The target was a bacterial protein of the Modulator of Rho-dependent transcription termination (ROF) superfamily.

Target sequence: MLDCDKHDYIEIVCLYRYPLLLTLHNGDMLSGTAIDTRYNATRQECLVLQQQSTQQLLPLSQIRQLKVTVDNPHLQQLIF

Starting antibody Fv, numbered sequentially along each chain: VH: QITLKESGPTLVKPTQTLTLTCTFSGFSSSESSPSASWIRQPPGKALEWLASIDIFSYKYYNPSLKSRLTVTKDTSKNQVVLTMTNMDPVDTATYYCARRHGGGLGYWGQGTLVTVSS VL: DIQMTQSPSSLSTSVGDRVTITCRASQDIFDVLAWYQQKPGKAPKLLIYDADKLQSGVASRFSGSGSGTDFTFTISSLQPEDVATYFCQQLFTMEGTFGQGTKLEIK

Co-folded model of the target and the binder:
């Protein structure tokens, strides 16, 4: 479950299309650009992550840490 | 405990295609989409990243080698496969597969030395 | 492309000495840097991640510091088993560029 403060930061990274480095709870890392949030077929809230020309749905529940990889006035990282 | 093991030929002739397989073991049955990186190290030299494949099967390639590299994943076999075309003696190196875990490459295979000679 | 410049290329010192190795990134990578130890014939072993965080099971004499472009790896008191080559790696991008390495020997 994502609290209100964390959900607000997710909205910010999507609004500004920030490039992200993500660490998942299973230890995997991946990168991409935040685009939007969307529900998947099993009704989980997902981050829409752009990887070049392809968009991926990443359930927010799988994210342990999100790092923004550009200087910005909003956040450097978010720990879930 | 997750382990990785590289397999493939140890001797390749110039111009031939190298195919290396990284086999993962110790995964839980719920982890159906492994991620991996391929890295090589010429004898006595620095590590060079070659290619990666993530949990979405998105592929990343070293730009200087991109035309020669293909990485693929077979989730049913817990394998990631690297193909490198047009091998040359300068490609002689130990080839590793590794997995990003935590804040770095936390899991590495033992490496396999591939010698390219006529 | 992010280049990592590591120095020195080799270092010879005595047991008990403090060892310092540096890496410089060609662009800001924040704290997304790892340090590895590699012994001959073996795969690298992750020691430090996120510039200053010690990997589980790694001796406390190893430490890292820095952010942005300048990073430092330190062995507080060199032990005989620390003879190895040490590498930094940026993980800010999927390319994961490595430094050239520092060969550490005991006099």
């Amino acid at each position: 479950m994502l609290d209100c403060d964390k959900h607000d930061y997710i909205e910010i990274v999507c609004l500004y299309r920030y490039p992200l480095l993500l660490t998942l709870h299973n230890g995997d890392m991946l990168s991409g650009t935040a685009i939007d949030t969307r529900y998947n077929a099993t009704r989980q809230e997902c981050l829409v992550l752009q990887q070049q020309s392809t968009q991926q749905l990443l359930p927010l529940s799988q994210i342990r840490q999100l790092k923004v990889t550009v200087d910005n006035p909003h956040l450097q990282q978010l720990i879930f | 405990q997750i382990t990785l093991k590289e397999s493939g030929p140890t001797l390749v002739k110039p111009t031939q295609t190298l195919t290396l397989t990284c086999t993962f073991s110790g995964f839980s049955s719920s982890e159906s989409s492994p991620s991996a990186s391929w890295i090589r190290q010429p004898p006595g030299k620095a590590l060079e990243w070659l290619a990666s494949i993530d949990i979405f099967s998105y592929k990343y390639y070293n730009p200087s080698l991109k035309s020669r590299l293909t990485v693929t994943k077979d989730t049913s076999k817990n394998q990631v496969v690297l193909t490198m075309t047009n091998m040359d003696p300068v490609d002689t190196a130990t080839y590793y597969c590794a997995r990003r875990h935590g804040g770095g490459l936390g899991y590495w295979g033992q490496g396999t030395l591939v010698t390219v000679s006529s | 492309d992010i280049q990592m410049t590591q120095s020195p290329s080799s270092l010879s010192t005595s047991v008990g000495d403090r060892v310092t190795i540096t890496c410089r990134a060609s662009q800001d990578i924040f704290d997304v840097l790892a340090w590895y130890q590699q012994k001959p014939g073996k795969a690298p072993k992750l020691l430090i991640y996120d510039a200053d965080k010690l990997q589980s099971g790694v001796a406390s004499r190893f430490s890292g510091s820095g952010s942005g472009t300048d990073f430092t790896f330190t062995i507080s008191s060199l032990q005989p088993e620390d003879v190895a080559t040490y590498f930094c790696q940026q993980l800010f991008t999927m390319e994961g560029t490595f430094g050239q390495g520092t060969k550490l020997e005991i006099k």

All structures and binding effects described here were computed rather than measured.

## Trial 1: VH D54K

Predicted engagement of the target by the VH D54K variant waned sharply. In the starting design, which served as the first working design, VH Asp54 in CDR-H2 hydrogen-bonded to target Gln51. Lysine is longer, oppositely charged and unable to accept that bond, which may explain why the variant could not be placed reliably on the target.

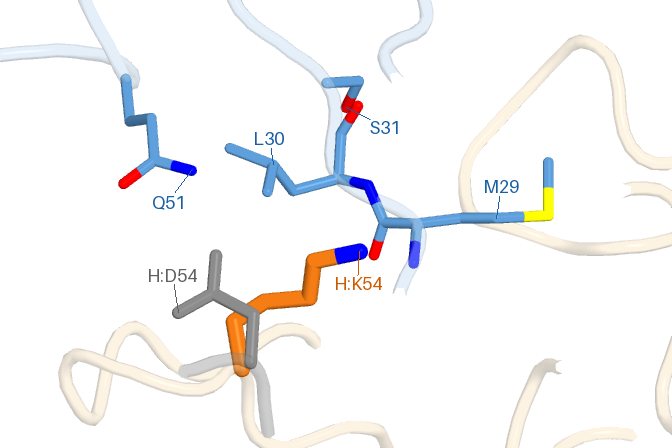
VH D54K laid onto the earlier pose near target Leu30 and Gln51, with the old side chain gray, the new one orange and target residues blue. Each close-up shows one of several predicted models, with close polar atoms joined by dashes; some don't hold up in repeat predictions, and the text doesn't count them.

## Trial 2: VH E31Y

The VH E31Y variant brought neither gain nor loss in modelled binding and was not retained. Neither glutamate nor tyrosine at this CDR-H1 position made a lasting target contact, so the added ring apparently had nothing to rest against.

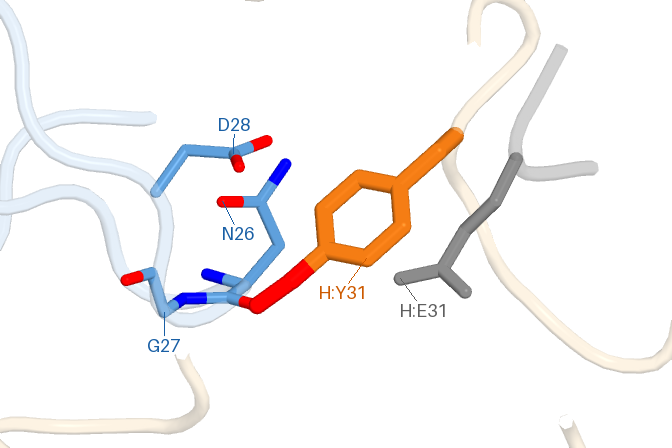
VH E31Y with target Asn26, Gly27 and Asp28.

## Trial 3: VH D54Y/Y60N

VH D54Y/Y60N was predicted to lower affinity greatly. Within CDR-H2, a bulky ring replaced the aspartate bonded to target Gln51, and a small amide replaced a tyrosine that grazed target Ser31 and Gln51. No dependable pose emerged, and the two effects could not be separated.

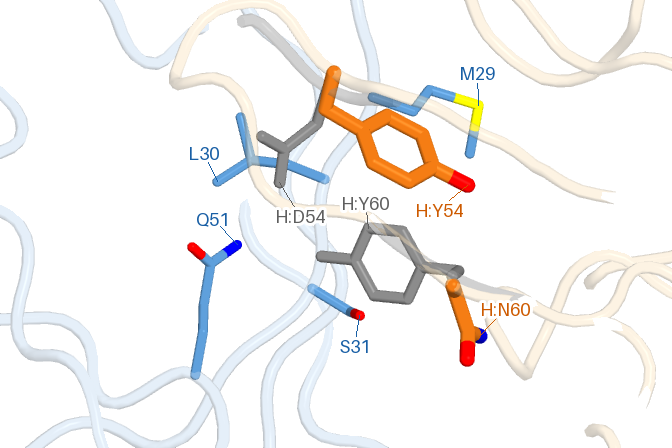
VH D54Y/Y60N laid onto the earlier pose near target Leu30, Ser31 and Gln51.

## Trial 4: VH F56L/VL L91F

Computed engagement fell steeply with VH F56L/VL L91F. VH Phe56 in CDR-H2 had lain against target Leu30, Gln56 and Leu58, whereas VL Leu91 in CDR-L3 only brushed target Leu21. Both substitutions preserved hydrophobicity but altered shape. With the variant's placement uncertain, neither could be singled out.

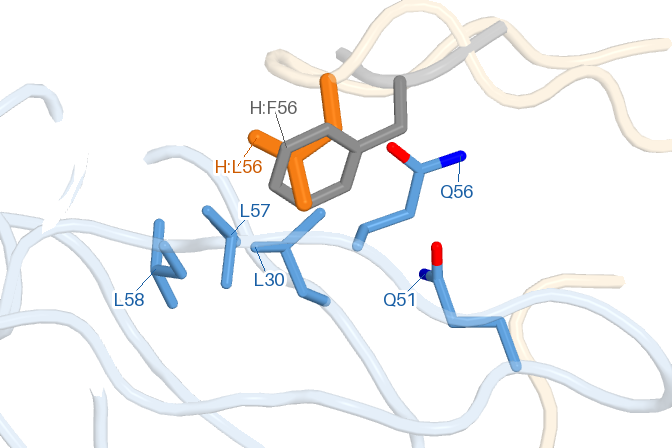
VH F56L with target Leu30, Gln56 and Leu58.

## Trial 5: VH F56Q/VL F30V

The VH F56Q/VL F30V variant was dropped, being predicted to bind far worse. Polar glutamine replaced the VH ring beside target Leu30 and Leu58, and valine replaced a CDR-L1 ring that met target Thr69, Val70 and Gln76. Loss of nonpolar packing was a plausible cause, although there was no trustworthy pose to confirm it.

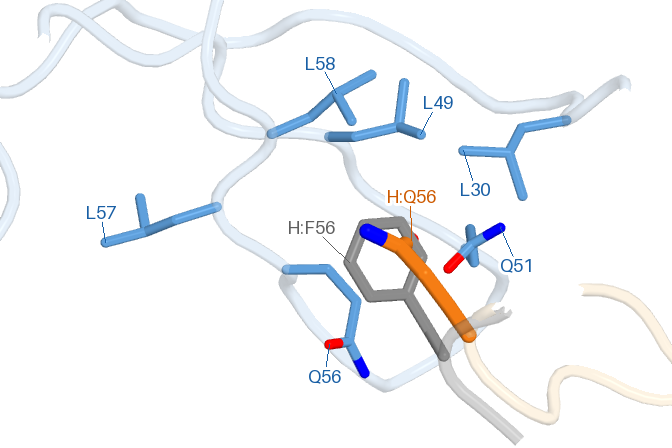
VH F56Q with target Leu30, Gln56 and Leu58.

## Trial 6: VL M94K

VL M94K was predicted to lower affinity. VL Met94 in CDR-L3 made only glancing contact with target Ser31, and the lysine variant's pose was unresolved. A charge may be costly at this position, but so light a contact did not explain the loss.

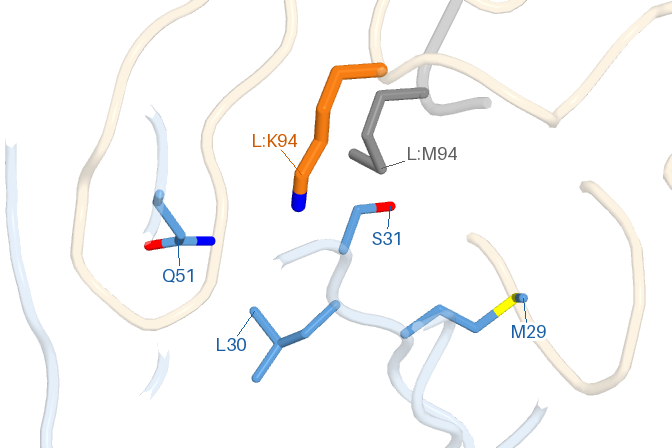
VL M94K with target Leu30, Ser31 and Gln51.

## Trial 7: VH D54E/VL D50N

Modelled engagement by the VH D54E/VL D50N variant weakened greatly. The first substitution lengthened the acid bonded to target Gln51. The second neutralized VL Asp50 in CDR-L2, which had formed a salt bridge with target Lys67. Either could have contributed, and the complex could not be modelled with confidence.

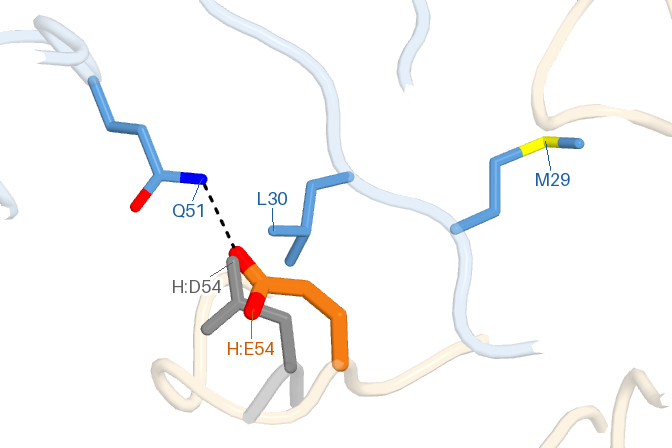
VH D54E with target Met29, Leu30 and Gln51.

## Trial 8: VH G103P/VL D50E

The VH G103P/VL D50E variant offered no clear gain or loss in predicted binding, so the working design remained the starting sequence. In CDR-H3, VH Pro103 rested on target Met29, where glycine had made no stable contact. VL Glu50, however, lost the salt bridge and merely skimmed target Gln65 and Lys67. The effects may have cancelled, or both may have been small.

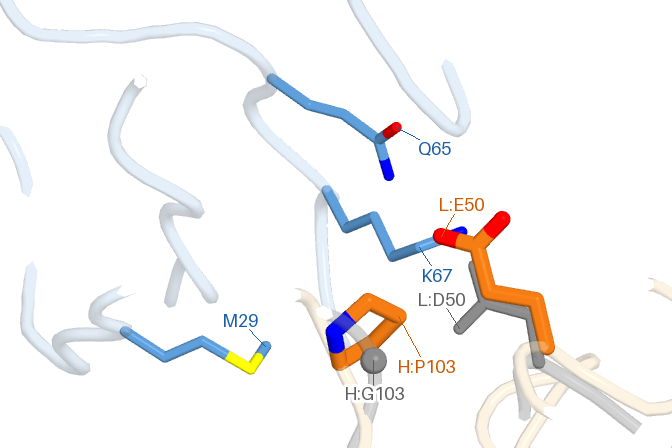
VH G103P/VL D50E with target Met29, Gln65 and Lys67.

## Trial 9: VH R100I

VH R100I was predicted to raise affinity greatly and entered the working design. Both arginine and isoleucine at this CDR-H3 position packed against target Met29. Isoleucine probably suited the nonpolar methionine better because it is compact and has no charge to strip of water. Elsewhere, VH Tyr60 gained a hydrogen bond to target Ser31, and VL Met94 settled against target Leu30.

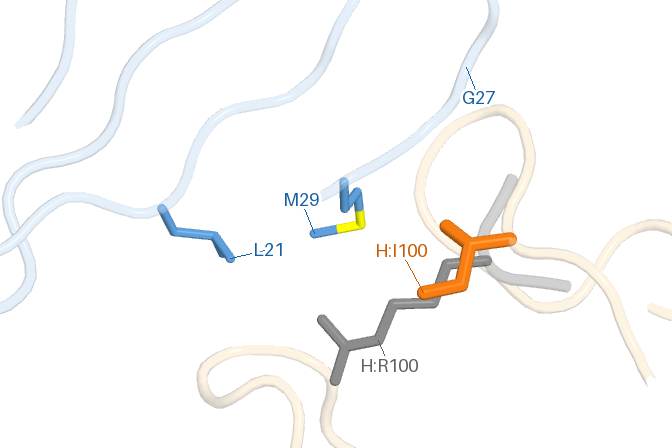
VH R100I with target Leu21, Gly27 and Met29.

## Trial 10: VH F56L

Predicted engagement waned sharply with VH F56L alone. Leucine kept contact with target Gln56 and added a backbone hydrogen bond to it, but lost the ring's packing against target Leu30 and Leu58. A new contact between VH Ile55 and target Leu24 did not compensate. The breadth of phenylalanine thus seemed necessary to cover this patch.

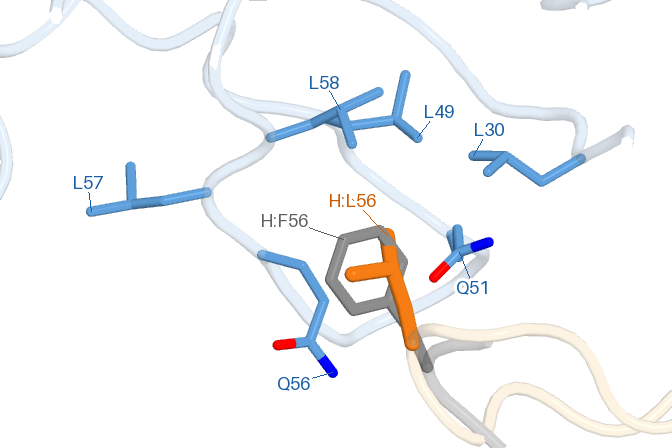
VH F56L with target Leu30, Leu49, Gln56 and Leu58.

## Trial 11: VH I55D

The VH I55D variant was discarded, with far poorer computed binding. VH Ile55 in CDR-H2 had lain against target Asp28, so aspartate would bring two negative charges together while removing nonpolar surface. Repulsion was a reasonable inference, though the variant had no reliable pose.

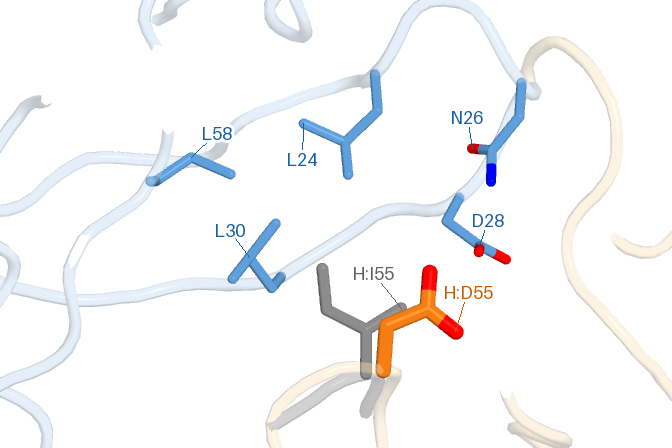
VH I55D laid onto the earlier pose near target Leu24, Asp28 and Leu30.

## Trial 12: VL D50W

VL D50W was predicted to leave affinity about intact and was not carried forward. In this working design, VL Asp50 only brushed target Gln65 and Lys67. Tryptophan instead packed against target Thr23 and Arg64, and the binder shifted. CDR-H2 gained packing with target Leu30, Ser31 and Gln51, but gave up packing with target Asp28 and Leu58 and a hydrogen bond to target Gln52. The exchange appeared roughly even.

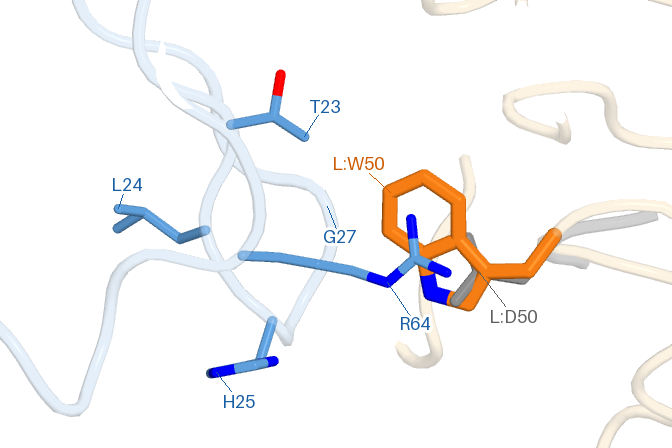
VL D50W near target Thr23 and Arg64, with the old binder laid onto the new pose.

## Trial 13: VH E31S

Modelled engagement by the VH E31S variant persisted essentially unchanged, and the working design stood. Serine, like glutamate and the earlier tyrosine, formed no persistent target contact, suggesting that side-chain size mattered little here.

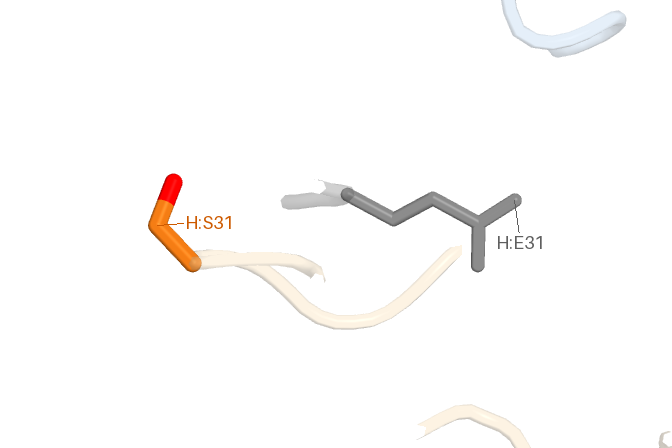
VH E31S with the old binder laid onto the new pose and no target residue near enough to draw.

## Trial 14: VH Y58F/R99N

The VH Y58F/R99N variant was set aside for weaker predicted binding. VH Phe58 in CDR-H2 still lay against target Gln51 and Gln52 but lacked tyrosine's hydrogen bond to the latter. In CDR-H3, VH Arg99 had formed a salt bridge with target Asp28 and a hydrogen bond to the backbone of target Asn26, whereas asparagine scarcely reached the aspartate. These polar losses probably accounted for the decline, in unknown shares.

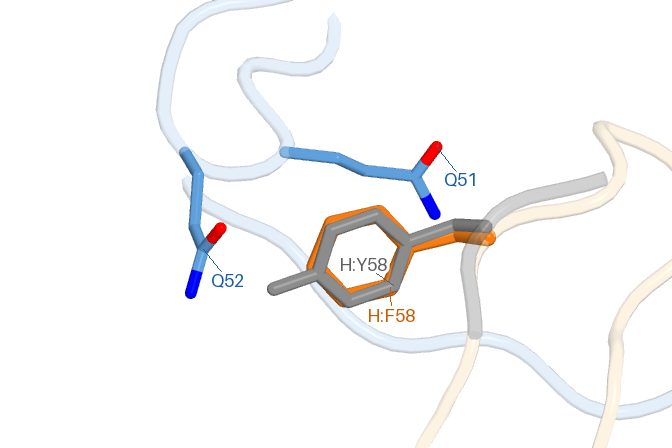
VH Y58F with target Gln51 and Gln52.

## Trial 15: VH D54N

VH D54N was predicted to reduce affinity severely. Asparagine preserved the packing that VH Asp54 now made against target Leu30, but not its hydrogen bond to target Gln51. VH Tyr60 also lost its bond to the backbone of target Ser31, and VL Met94 its contact with target Leu30. Added packing by VH Ile55 and VL Phe30 did not offset this. Since asparagine nearly matches aspartate in size, the carboxylate itself appeared to matter.

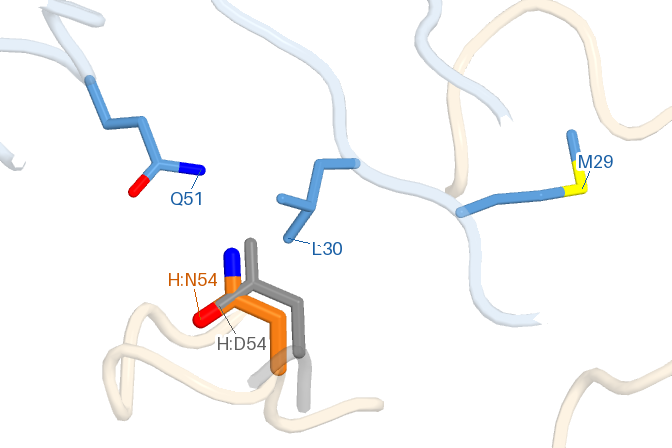
VH D54N with target Met29, Leu30 and Gln51.

## Trial 16: VL F30I

Computed engagement intensified with VL F30I, which joined VH R100I in the working design. VL Phe30 had by this stage packed only against target Gln76, while isoleucine reached target Lys67 as well. Its branched shape may have fitted better along the lysine's hydrocarbon stem. VH Ser35 also gained packing with target Asp28 and a hydrogen bond to the backbone of target Met29.

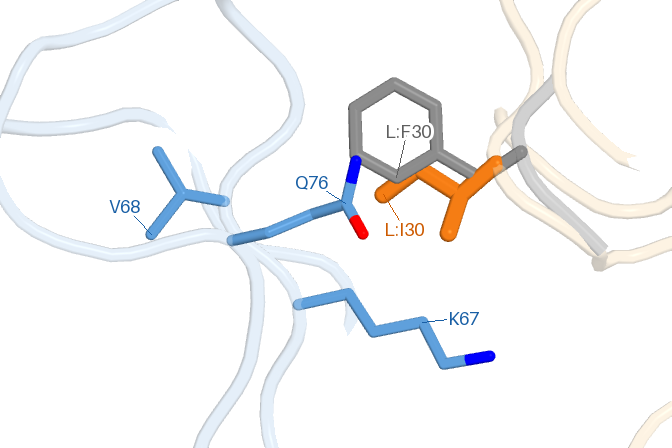
VL F30I with target Lys67, Val68 and Gln76.

## Trial 17: VH E31D/Y58V

The VH E31D/Y58V variant was kept, being predicted to bind better. VH Glu31 had grazed target Asn26, and aspartate made no lasting contact. VH Val58 retained packing against target Gln51 and Gln52 without tyrosine's hydrogen bond, while neighbouring VH Lys59 gained a backbone hydrogen bond to target Gln52. VH Ile55 added contact with target Leu30, and VL Met94 with target Ser31, although VH Ser35 lost its recent gains and a backbone bond to target Asp28. The smaller valine may have let CDR-H2 settle closer, but neither substitution was tested alone.

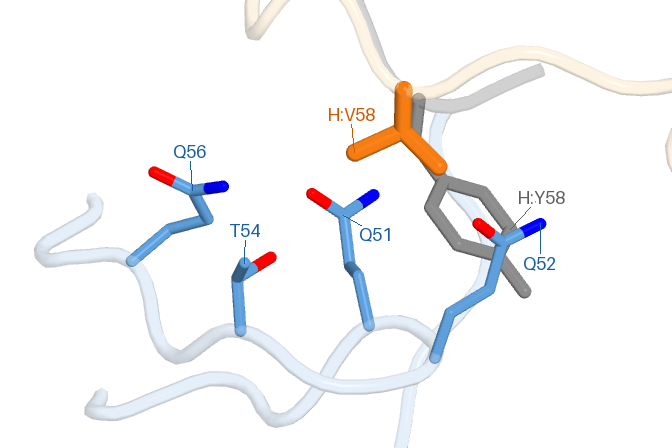
VH Y58V with target Gln51, Gln52, Thr54 and Gln56.

## The resulting design

The best design of the series carried VH E31D/Y58V/R100I and VL F30I. It was predicted to bind far better than the starting design, and its interface was modelled with confidence.

Final sequence: VH: QITLKESGPTLVKPTQTLTLTCTFSGFSSSDSSPSASWIRQPPGKALEWLASIDIFSVKYYNPSLKSRLTVTKDTSKNQVVLTMTNMDPVDTATYYCARIHGGGLGYWGQGTLVTVSS VL: DIQMTQSPSSLSTSVGDRVTITCRASQDIIDVLAWYQQKPGKAPKLLIYDADKLQSGVASRFSGSGSGTDFTFTISSLQPEDVATYFCQQLFTMEGTFGQGTKLEIK

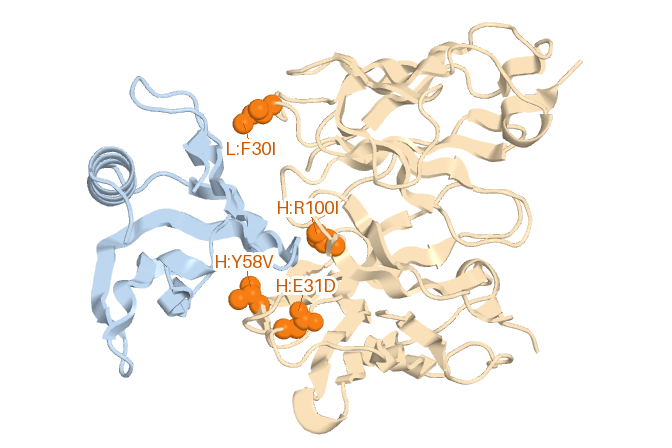
The whole final complex, with the target pale blue, the binder pale orange and side chains that differ from the start as orange spheres.

## What the target wants from a binder

The predictions favored an interface built on CDR-H2 and CDR-H3, facing the target strand from Asp28 to Ser31 and the region from target Gln51 to Leu58. The preferred side chains were aspartate at VH 54 to bond with target Gln51, nonpolar isoleucine at VH 55 against target Asp28 and Leu30, and an aromatic ring at VH 56 across target Leu30, Gln56 and Leu58. Target Met29 was better served by isoleucine than by arginine at VH 100. Arginine at VH 99, bridging to target Asp28, and valine at VH 58 were also favored, though only on the evidence of paired substitutions.

On VL, the predictions preferred isoleucine to phenylalanine at position 30. VL Asp31 and Asp50 formed salt bridges with target Lys67 in the final model, although VL 50 tolerated tryptophan. VH 31 likewise accepted varied side chains.

The substitutions to avoid, by these predictions, were replacement of VH Asp54, even by asparagine, removal of the VH Phe56 ring, an acid at VH 55 and lysine at VL 94.